Redesigning a two-helix minibinder against a polyketide cyclase

The site on this polyketide cyclase, from Alteromonadales, poses a mixed chemical problem. Greasy side chains lie beside glycine- and proline-rich loops whose backbone offers hydrogen bonds, and charges of both signs sit around them. A binder has to cover the nonpolar surface without stranding polar groups or placing like charges together. All structures and outcomes here are computed by a structure prediction model; none has been tested by experiment.

Target sequence: MSIISQFYDALANDLSLTNIVSEDVTLYASEPVNELHGIDAIKQQYWKILSTSLYNIERRPFIEFDSIHNNHKWIAATGYLIGDFVNDLLGIPATKKPVYLRFTELVQLQNEKIVNYYIIIDFLDVMHQAGVNPLRKSLGHDGLIMPPTTMDGLNPIESYVEQSQQSEQLVLSMLEELGRFDGQSLASMQLENFWHPAFMWYGPAGIGMTRGISDFRKNHQGPFVFSFPDRVVDHKAAIIKKGNYVSTGGWPHMHGSHLAGGWLGLPPSGIKLELRVIDIWRRENNLLKENWVGIDIIHMCKQMGLDVFAMMKDAYHLR

Starting minibinder: MTPRERYRRAQRKYDKAYAAFMAPRLDASDPNRPLTDRERELLAELDEASRAYMKALYEYERSLR

The predicted pose of the binder on its target:
Amino acid sequence: MSIISQFYDALANDLSLTNIVSEDVTLYASEPVNELHGIDAIKQQYWKILSTSLYNIERRPFIEFDSIHNNHKWIAATGYLIGDFVNDLLGIPATKKPVYLRFTELVQLQNEKIVNYYIIIDFLDVMHQAGVNPLRKSLGHDGLIMPPTTMDGLNPIESYVEQSQQSEQLVLSMLEELGRFDGQSLASMQLENFWHPAFMWYGPAGIGMTRGISDFRKNHQGPFVFSFPDRVVDHKAAIIKKGNYVSTGGWPHMHGSHLAGGWLGLPPSGIKLELRVIDIWRRENNLLKENWVGIDIIHMCKQMGLDVFAMMKDAYHLR
Amino acid sequence: MTPRERYRRAQRKYDKAYAAFMAPRLDASDPNRPLTDRERELLAELDEASRAYMKALYEYERSLR
């Protein structure tokens, strides 16, 4: 059992966390939880919120790996927190059915204990599972968050000495190319050099999933890049690699000014936004084949002056 | 009209203006060409629809607080 799974097991069974998390632990969670300091805050303002609403919570990652970044061990993971949705969660109406909280996380260890824990839980997707749709229908495709097709996302291996480094270099080169957008044509970013022609991009609720370069350009990249033409990544908490897998993110991470329309079907707000992102990629035959993407959509909307939880109140019965 | 009805109406006007201006520009044609007089008219219509949509969206959101 990984230390992250031990953390959730200890929370669920009211066991001691002293050998699992640092006394100085910080949780960097998605909106509305946000930043919490220390074990007591995490129990009261993160776990209690989940465990009051969901019974029998089980953590089910389909990717999980550890690596070293800046002399610290980090763990990247994505999958679902699964539970029985018995009481309303953050005002989201309970379904009395199973619910699947998609998570993407980066976790820093110090002295074999969790010290910094970045997690995006896709609460907008939970609203969708409850039949509540406060934002516009996504341009991408809903409901298709798949495990790696290779079924090797849990404790992937480095099959040869340079494999992890080659995977990281491919991602870094791709990210540099995305920064070369000429302000005019999406073709100026030569995605074909980095992405498999049928790659899967597993976006959050609000954006959805895309398949292949044309679908990705039309339904995510285009709206995003045109809406945020000054977008820049200026920080990351970590970048880690193992075998064919790479993960990066953590915040502060990326910012951009919302200067044009199309993204989320919204007009430009004119607001400078901070974006919370955690990415995991899988390399295959020296191209990126799958990308699991955590983006805190609710946090972006809040900065624009839109409270998605308030908008939920009128969205329940009108689809 | 309710705030929600005004929001939905403004959204539909915005969608029409957005499609009229932006759909051709998402193609990989000549990204550096100057706007024609017609395209400048469409952009002005999109800008007006965008402001109306933004206003209606904020009024709708505030009505739910």
């Amino acid at each position: 059992m990984s230390i992250i799974s031990q953390f959730y097991d200890a929370l669920a069974n009211d066991l001691s966390l002293t050998n699992i998390v640092s006394e100085d632990v910080t949780l960097y969670a998605s909106e509305p939880v946000n930043e919490l300091h220390g074990i007591d805050a995490i129990k009261q303002q993160y776990w209690k919120i989940l465990s009051t609403s969901l019974y029998n919570i089980e953590r089910r990652p389909f990717i999980e790996f550890d690596s070293i970044h800046n002399n610290h061990k980090w763990i990247a993971a994505t999958g679902y927190l699964i539970g029985d949705f018995v009481n309303d969660l953050l005002g989201i109406p309970a379904t009395k059915k199973p619910v699947y909280l998609r998570f993407t996380e980066l976790v820093q260890l110090q002295n074999e204990k969790i010290v910094n824990y970045y997690i995006i839980i896709d609460f907008l997707d939970v609203m969708h599972q409850a039949g509540v749709n406060p934002l516009r229908k996504s341009l991408g495709h809903d409901g298709l968050i798949m495990p790696p097709t290779t079924m090797d996302g849990l404790n992937p291996i480095e099959s040869y000495v340079e494999q992890s480094q080659q995977s990281e270099q491919l991602v870094l080169s791709m990210l540099e190319e995305l920064g070369r957008f000429d302000g005019q044509s999406l073709a100026s970013m030569q995605l074909e050099n980095f992405w498999h022609p049928a790659f899967m991009w597993y976006g959050p609720a609000g954006i959805g999933m895309t398949r292949g370069i044309s679908d990705f350009r039309k339904n995510h990249q285009g709206p995003f890049v045109f809406s945020f033409p000054d977008r820049v990544v200026d920080h990351k908490a970590a970048i880690i690699k193992k075998g064919n897998y790479v993960s990066t993110g953590g915040w502060p991470h990326m910012h951009g000014s919302h200067l044009a329309g199309g993204w989320l079907g919204l007009p430009p707000s004119g607001i400078k936004l901070e974006l919370r992102v955690i990415d995991i990629w899988r390399r295959e035959n020296n191209l990126l084949k799958e990308n699991w993407v955590g983006i805190d959509i609710i946090h972006m909307c809040k900065q624009m002056g839109l409270d998605v939880f308030a908008m939920m109140k009128d969205a329940y019965h009108l689809r | 009209m309710t705030p929600r009805e005004r929001y939905r109406r403004a959204q539909r006007k915005y969608d029409k203006a957005y499609a009229a201006f932006m759909a051709p520009r998402l193609d990989a044609s000549d990204p550096n060409r100057p706007l024609t007089d017609r395209e400048r008219e469409l952009l002005a219509e999109l800008d007006e629809a965008s402001r109306a949509y933004m206003k209606a969206l904020y009024e709708y959101e505030r009505s739910l607080r």

The starting binder lays two helices and their connecting loop on the site. On helix 1, its Arg4 and Asp15 form salt bridges with the target's Asp314 and Arg136, while Leu26 packs against target Phe226. On helix 2, its Tyr53, Tyr58 and Glu61 hydrogen-bond to target backbone, and Leu57 and Leu64 cover nonpolar side chains.

The first candidate carries Y53F and E61K, both on helix 2. Tyr53 hydrogen-bonds to the backbone of the target's Gly265 and packs on Leu266 and Pro267. Glu61 touches Leu306 and Met311 and bonds to the backbone of Asp307, though its negative charge lies close to that aspartate's own. The pair is expected to reduce affinity greatly, and the starting design remains the running best. The model finds no placement it trusts, so the new contacts cannot be read. One plausible factor is that phenylalanine lacks the hydroxyl that tyrosine uses for its hydrogen bond.

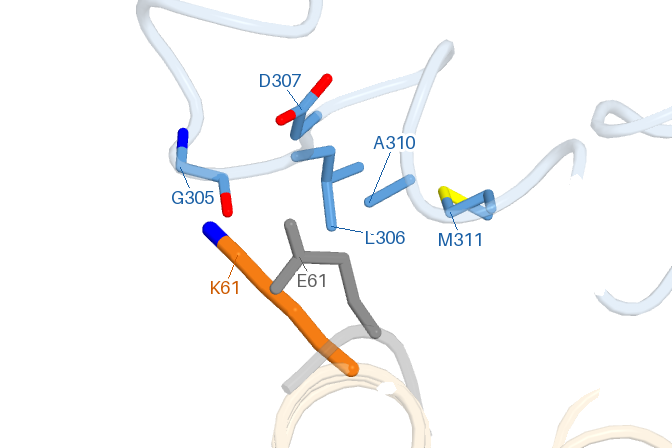
Close-up of E61K laid onto the earlier design's pose, with the old side chain gray, the new one orange and the target's Gly305, Leu306, Asp307, Ala310 and Met311 blue. The close-ups each come from a single predicted structure, whose polar contacts are dashed; the text follows the consensus of the predictions, so the two can differ.

Next come P31V and N32F, in the loop between the helices. Pro31 packs on the target's Gln184 and Ser185, whereas Asn32 makes only slight contact with Gln184. This candidate is predicted to bind better than the start, and both replacements are carried forward. Val31 now rests on target Leu186, and Phe32 reaches Phe181, Gly183, Gln184, Val225 and Phe226, with a backbone-to-backbone hydrogen bond to Gln184. The likely gain is a large aromatic ring covering nonpolar surface that asparagine left open.

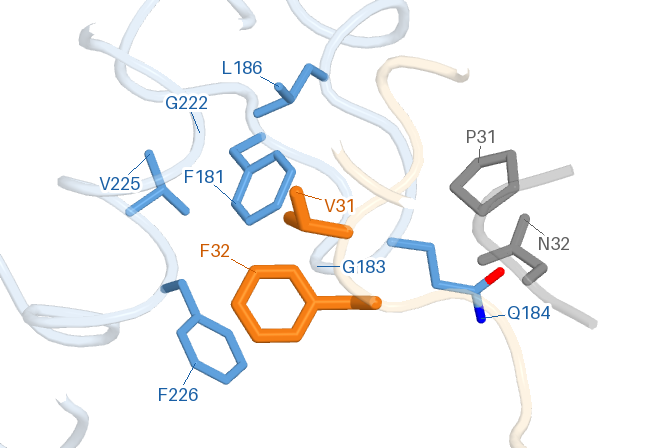
Close-up of P31V and N32F, with the old binder laid onto the new pose and the target's Phe181, Gly183, Gln184, Leu186, Gly222, Val225 and Phe226 drawn.

Helix 2 changes again with M54K and E61N. Met54 packs on the target's Pro267 and Pro268; Glu61 still bonds to the backbone of Asp307, with the like charge nearby. Together the replacements are expected to enhance affinity, so they join the running best. Lys54 packs on Pro267 and Ser269 and hydrogen-bonds to the backbone of Ser269, while Asn61 bonds to the backbone of both Gly305 and Asp307. A reasonable inference is that the neutral amide keeps the polar contact without setting a negative charge beside Asp307.

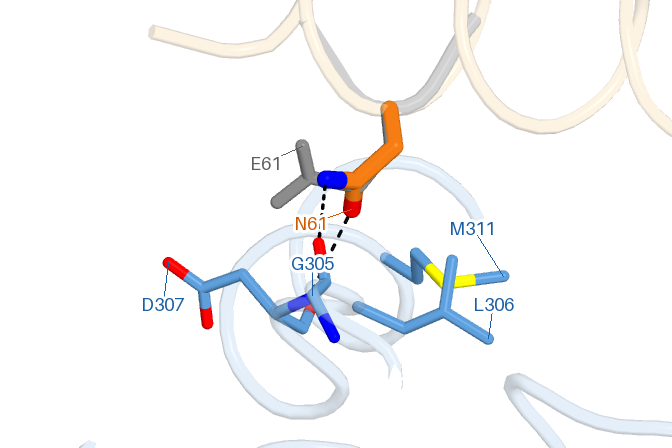
Close-up of E61N, with the target's Gly305, Leu306, Asp307 and Met311 drawn.

Another candidate combines Y14F on helix 1, S29I in the loop and L46F on helix 2. Tyr14 hydrogen-bonds to the backbone of the target's Gly262. Ser29 makes backbone hydrogen bonds to Ser185 and Leu186 and packs on Leu186, while Leu46 has no steady partner. Affinity is predicted to improve over the running best, and all three replacements are kept. Phe14 packs on target Gly261, Ile29 packs on Ala187 while holding its backbone bond to Leu186, and Phe46 covers Phe226 and Gly261. The added nonpolar surface probably helps, although the three contributions cannot be separated.

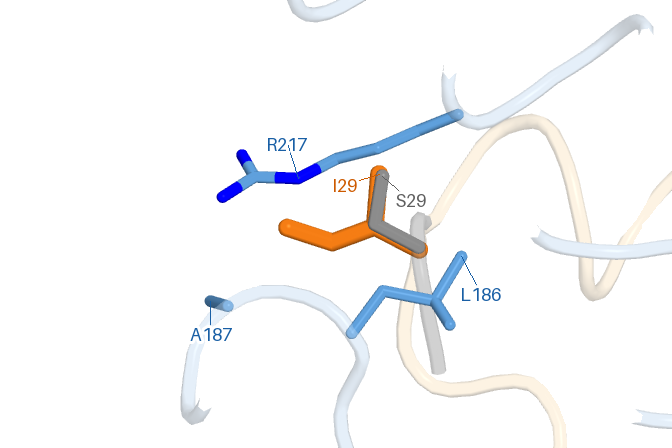
Close-up of S29I, with the target's Leu186, Ala187 and Arg217 drawn.

Y18R and F46E are tried next, on helices 1 and 2. Tyr18 packs on the target's Gly262, and Phe46 on Phe226 and Gly261. The model expects a large loss of affinity, and the running best stands. Arg18 shifts to Phe226, while Glu46 finds no steady partner. A charged glutamate is probably a poor substitute for an aromatic ring beside Phe226, though the share owed to Y18R is unknown.

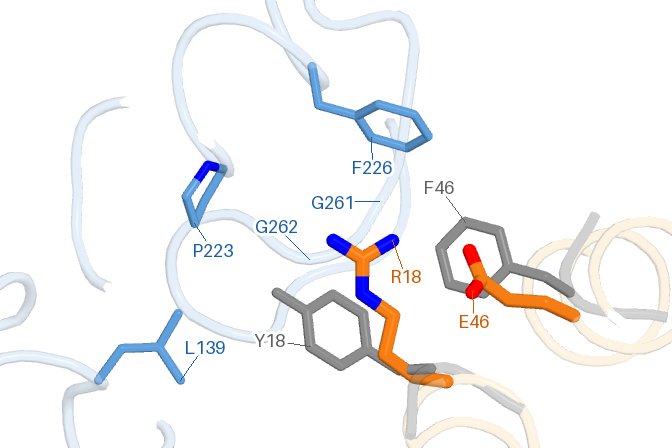
Close-up of Y18R and F46E, with the target's Leu139, Pro223, Phe226, Gly261 and Gly262 drawn.

The following candidate pairs P34V, at the loop, with Y53K. Pro34 is only marginally in contact with the target's Gln184. Tyr53 hydrogen-bonds to Arg136 and to the backbone of Gly265, and packs on Leu266 and Pro267. Predicted affinity falls sharply, and neither replacement is retained. Again the model gives no dependable pose to inspect. Lysine would bring a positive charge towards Arg136 and lose the aromatic ring, which may contribute.

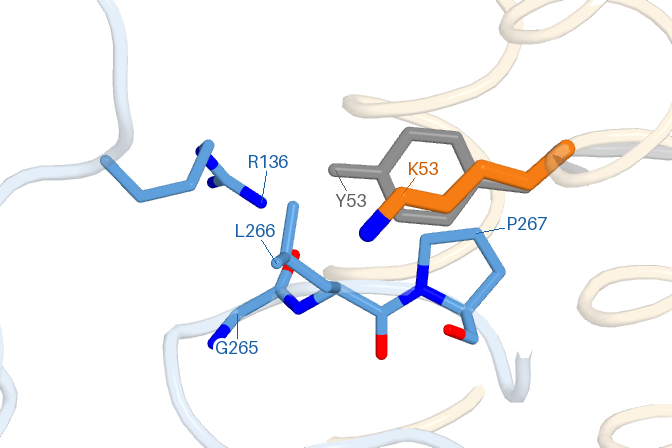
Close-up of Y53K laid onto the earlier design's pose, with the target's Arg136, Gly265, Leu266 and Pro267 drawn.

S50L and L57M both alter helix 2. Ser50 lies at the edge of the target's Pro267 and Pro268, and Leu57 packs on Pro267 and Leu306. This candidate is expected to bind much more weakly, leaving the running best unchanged. Yet Leu50 gains packing on Gly261, Pro267 and Pro268, and Met57 keeps both of leucine's partners. Some contacts from the binder's Phe21, Asp30 and Val31 disappear, but the contacts do not account for so large a drop.

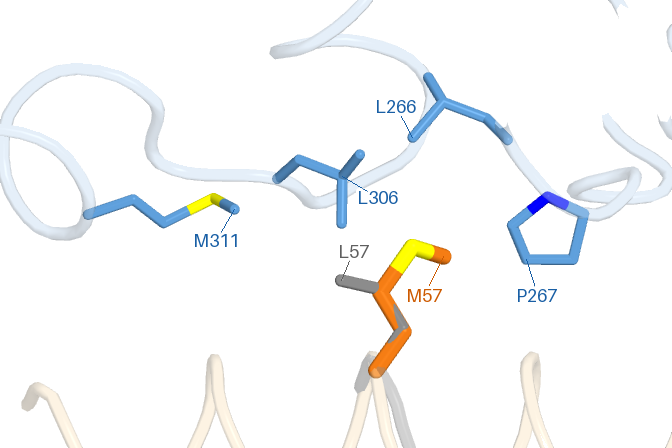
Close-up of L57M, with the target's Leu266, Pro267, Leu306 and Met311 drawn.

On helix 1, Y18N is combined with L26F. Tyr18 packs on the target's Gly262, and Leu26 on Lys218, Gly222 and Pro223. The pair is predicted to reduce affinity, and is set aside. Asn18 hardly reaches Gly262; Phe26 gives up Lys218 but adds Phe226. The smaller, more polar asparagine offers less packing surface, a possible cause that L26F leaves unproven.

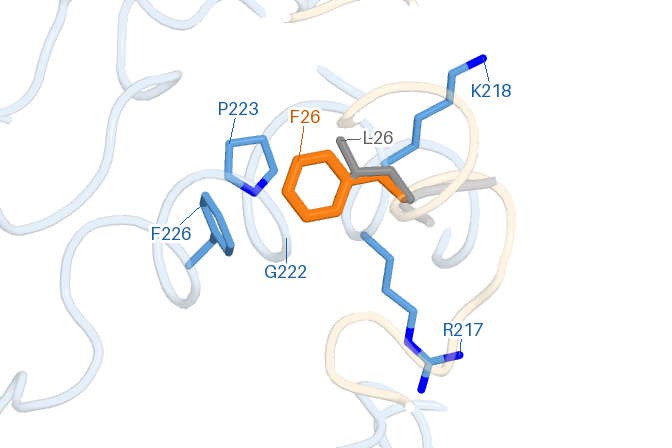
Close-up of L26F, with the target's Arg217, Lys218, Gly222, Pro223 and Phe226 drawn.

M22L and D27N also fall on helix 1. Met22 packs on the target's Phe226, and Asp27 forms a salt bridge with Lys218. Affinity is expected to be essentially unchanged, and the running best is kept as it was. Leu22 still packs on Phe226, and Asn27 replaces the salt bridge with a hydrogen bond to Lys218. Both replacements preserve the general character of the contacts, which fits the neutral result.

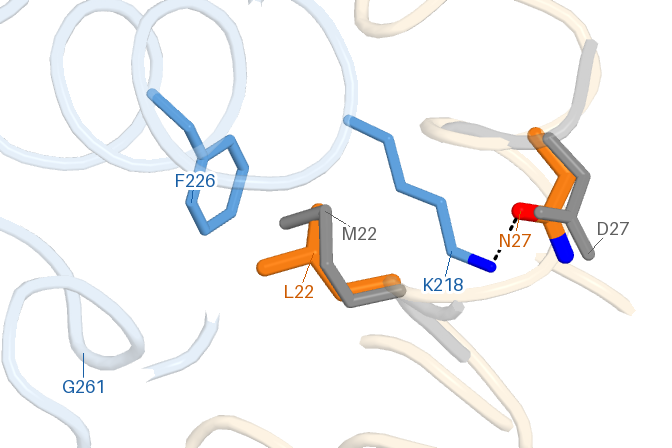
Close-up of M22L and D27N, with the target's Lys218, Phe226 and Gly261 drawn.

Q11W and Y53S then change one residue on each helix. Gln11 packs on the target's Arg136, while Tyr53 bonds to Arg136 and the Gly265 backbone and packs on Leu266 and Pro267. The computed outcome is weaker binding, so neither is adopted. Trp11 still packs on Arg136, but Ser53 retains only Pro267. Serine is probably too small to replace tyrosine's reach, though Q11W may also matter.

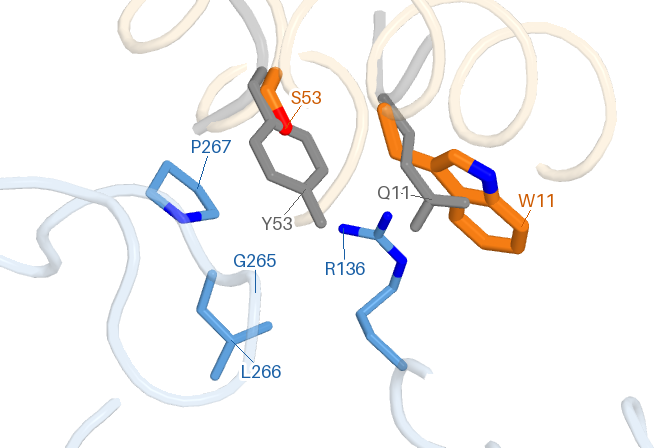
Close-up of Q11W and Y53S, with the target's Arg136, Gly265, Leu266 and Pro267 drawn.

The candidate with Y18F and L64W tests both helices. Tyr18 packs on the target's Gly262, and Leu64 on Ala310, Met311 and Asp314. It is expected to lower affinity, and the running best holds. Phe18 keeps its glycine contact. Trp64 packs on and hydrogen-bonds to Asp314 but loses Ala310 and Met311. The bulkier tryptophan may fit this nonpolar patch less well than leucine.

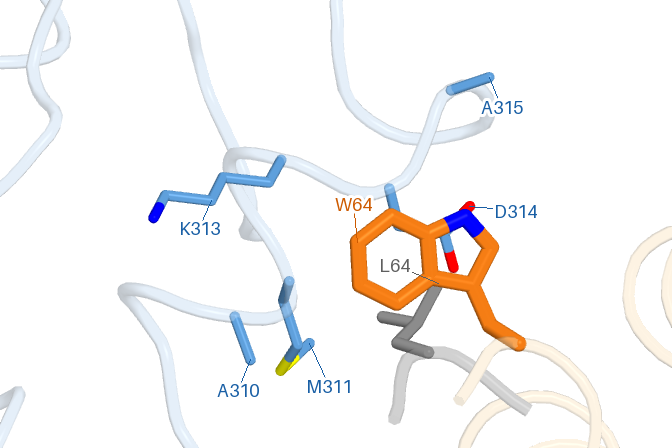
Close-up of L64W, with the target's Ala310, Met311, Lys313, Asp314 and Ala315 drawn.

Q11D and L26V return to helix 1. Gln11 packs on the target's Arg136, and Leu26 on Lys218, Gly222 and Pro223. Binding is predicted to weaken greatly, and both replacements are dropped. Asp11 gains a salt bridge and a backbone hydrogen bond to Arg136, while Val26 loses Pro223. Valine's shorter side chain may cost some packing, but the contacts do not explain the size of the loss.

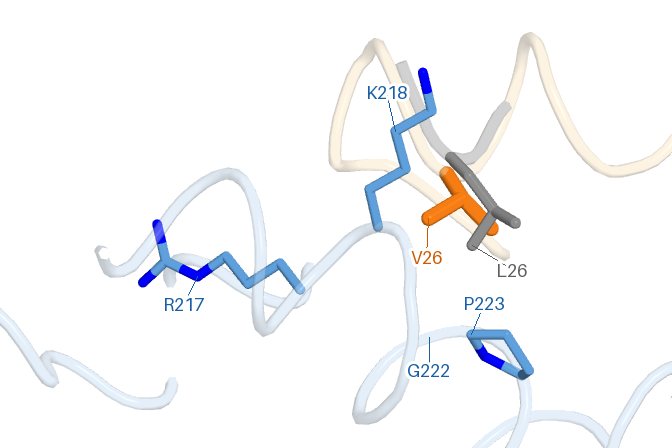
Close-up of L26V, with the target's Arg217, Lys218, Gly222 and Pro223 drawn.

Q11W appears again, now with F32Y in the loop. Gln11 packs on the target's Arg136; Phe32 packs on Phe181, Gly183, Gln184, Val225 and Phe226. Lower affinity is expected, and the running best is not replaced. Trp11 keeps Arg136, and Tyr32 keeps its backbone bond to Gln184 but loses Val225. The added hydroxyl may suit this nonpolar pocket less well, though Q11W clouds the reading.

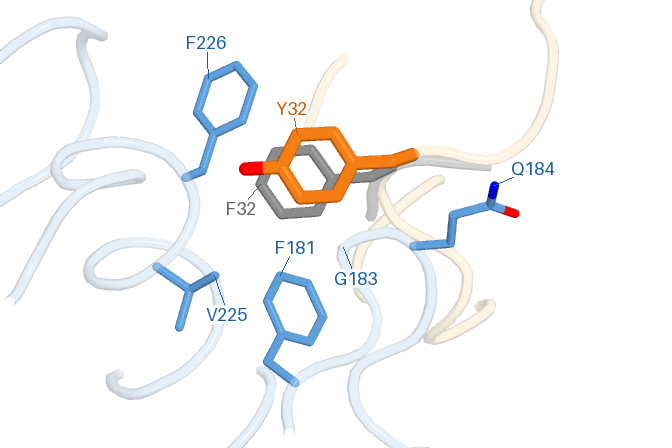
Close-up of F32Y, with the target's Phe181, Gly183, Gln184, Val225 and Phe226 drawn.

F14E and N61Q come together on helices 1 and 2. Phe14 packs on the target's Gly261, while Asn61 bonds to the backbone of Gly305 and Asp307 and packs on Leu306. The model predicts a loss of affinity, so both are rejected. Glu14 makes only weak contacts; Gln61 adds Met311 but loses the bond to Gly305. Replacing an aromatic ring with a charged chain probably sacrifices packing, though N61Q may share the blame.

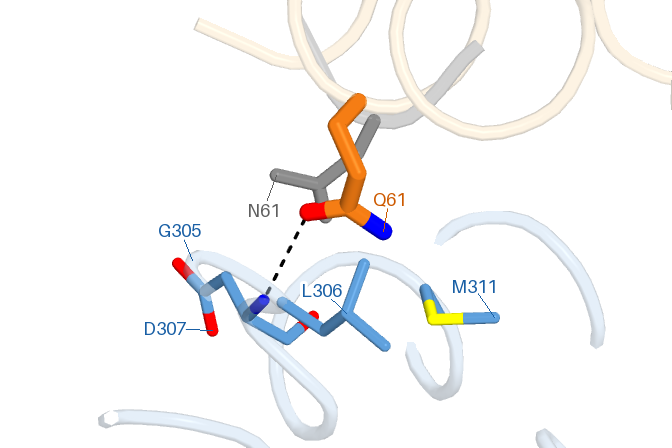
Close-up of N61Q, with the target's Gly305, Leu306, Asp307 and Met311 drawn.

The overall best is therefore the candidate that brought in Y14F, S29I and L46F on top of P31V, N32F, M54K and E61N. Its affinity is predicted to be far better than the start's.

Final minibinder: MTPRERYRRAQRKFDKAYAAFMAPRLDAIDVFRPLTDRERELLAEFDEASRAYKKALYEYNRSLR

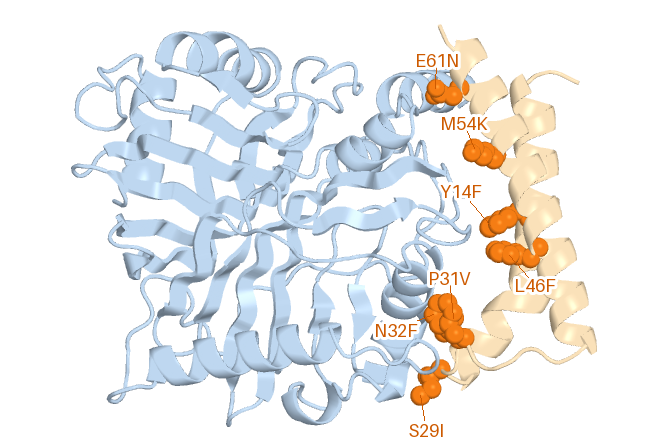
The whole final complex, with the target pale blue, the binder pale orange and the side chains that differ from the start shown as orange spheres.

The predictions favor a binder that covers the target's Phe226 region with nonpolar side chains: Phe32 and Phe46, supported by Met22 or Leu22. Leucine is the preferred choice at 26, since candidates with phenylalanine or valine there fare worse, and at 57 and 64, where methionine and tryptophan respectively came with losses. Tyrosine is favored at 53, for its ring and its hydrogen bonds near Arg136 and Gly265, and at 18, where every alternative arrived in a weaker candidate. Asparagine suits 61, beside Asp307, and lysine at 54 can reach the Ser269 backbone. Position 27 needs a polar partner for Lys218, and either aspartate or asparagine appears to serve. What to avoid is charge at 14 or 46, and probably tryptophan or aspartate at 11, even though both still touch Arg136. Because every candidate combined replacements, these remain preferences for whole combinations, not proven effects of single residues.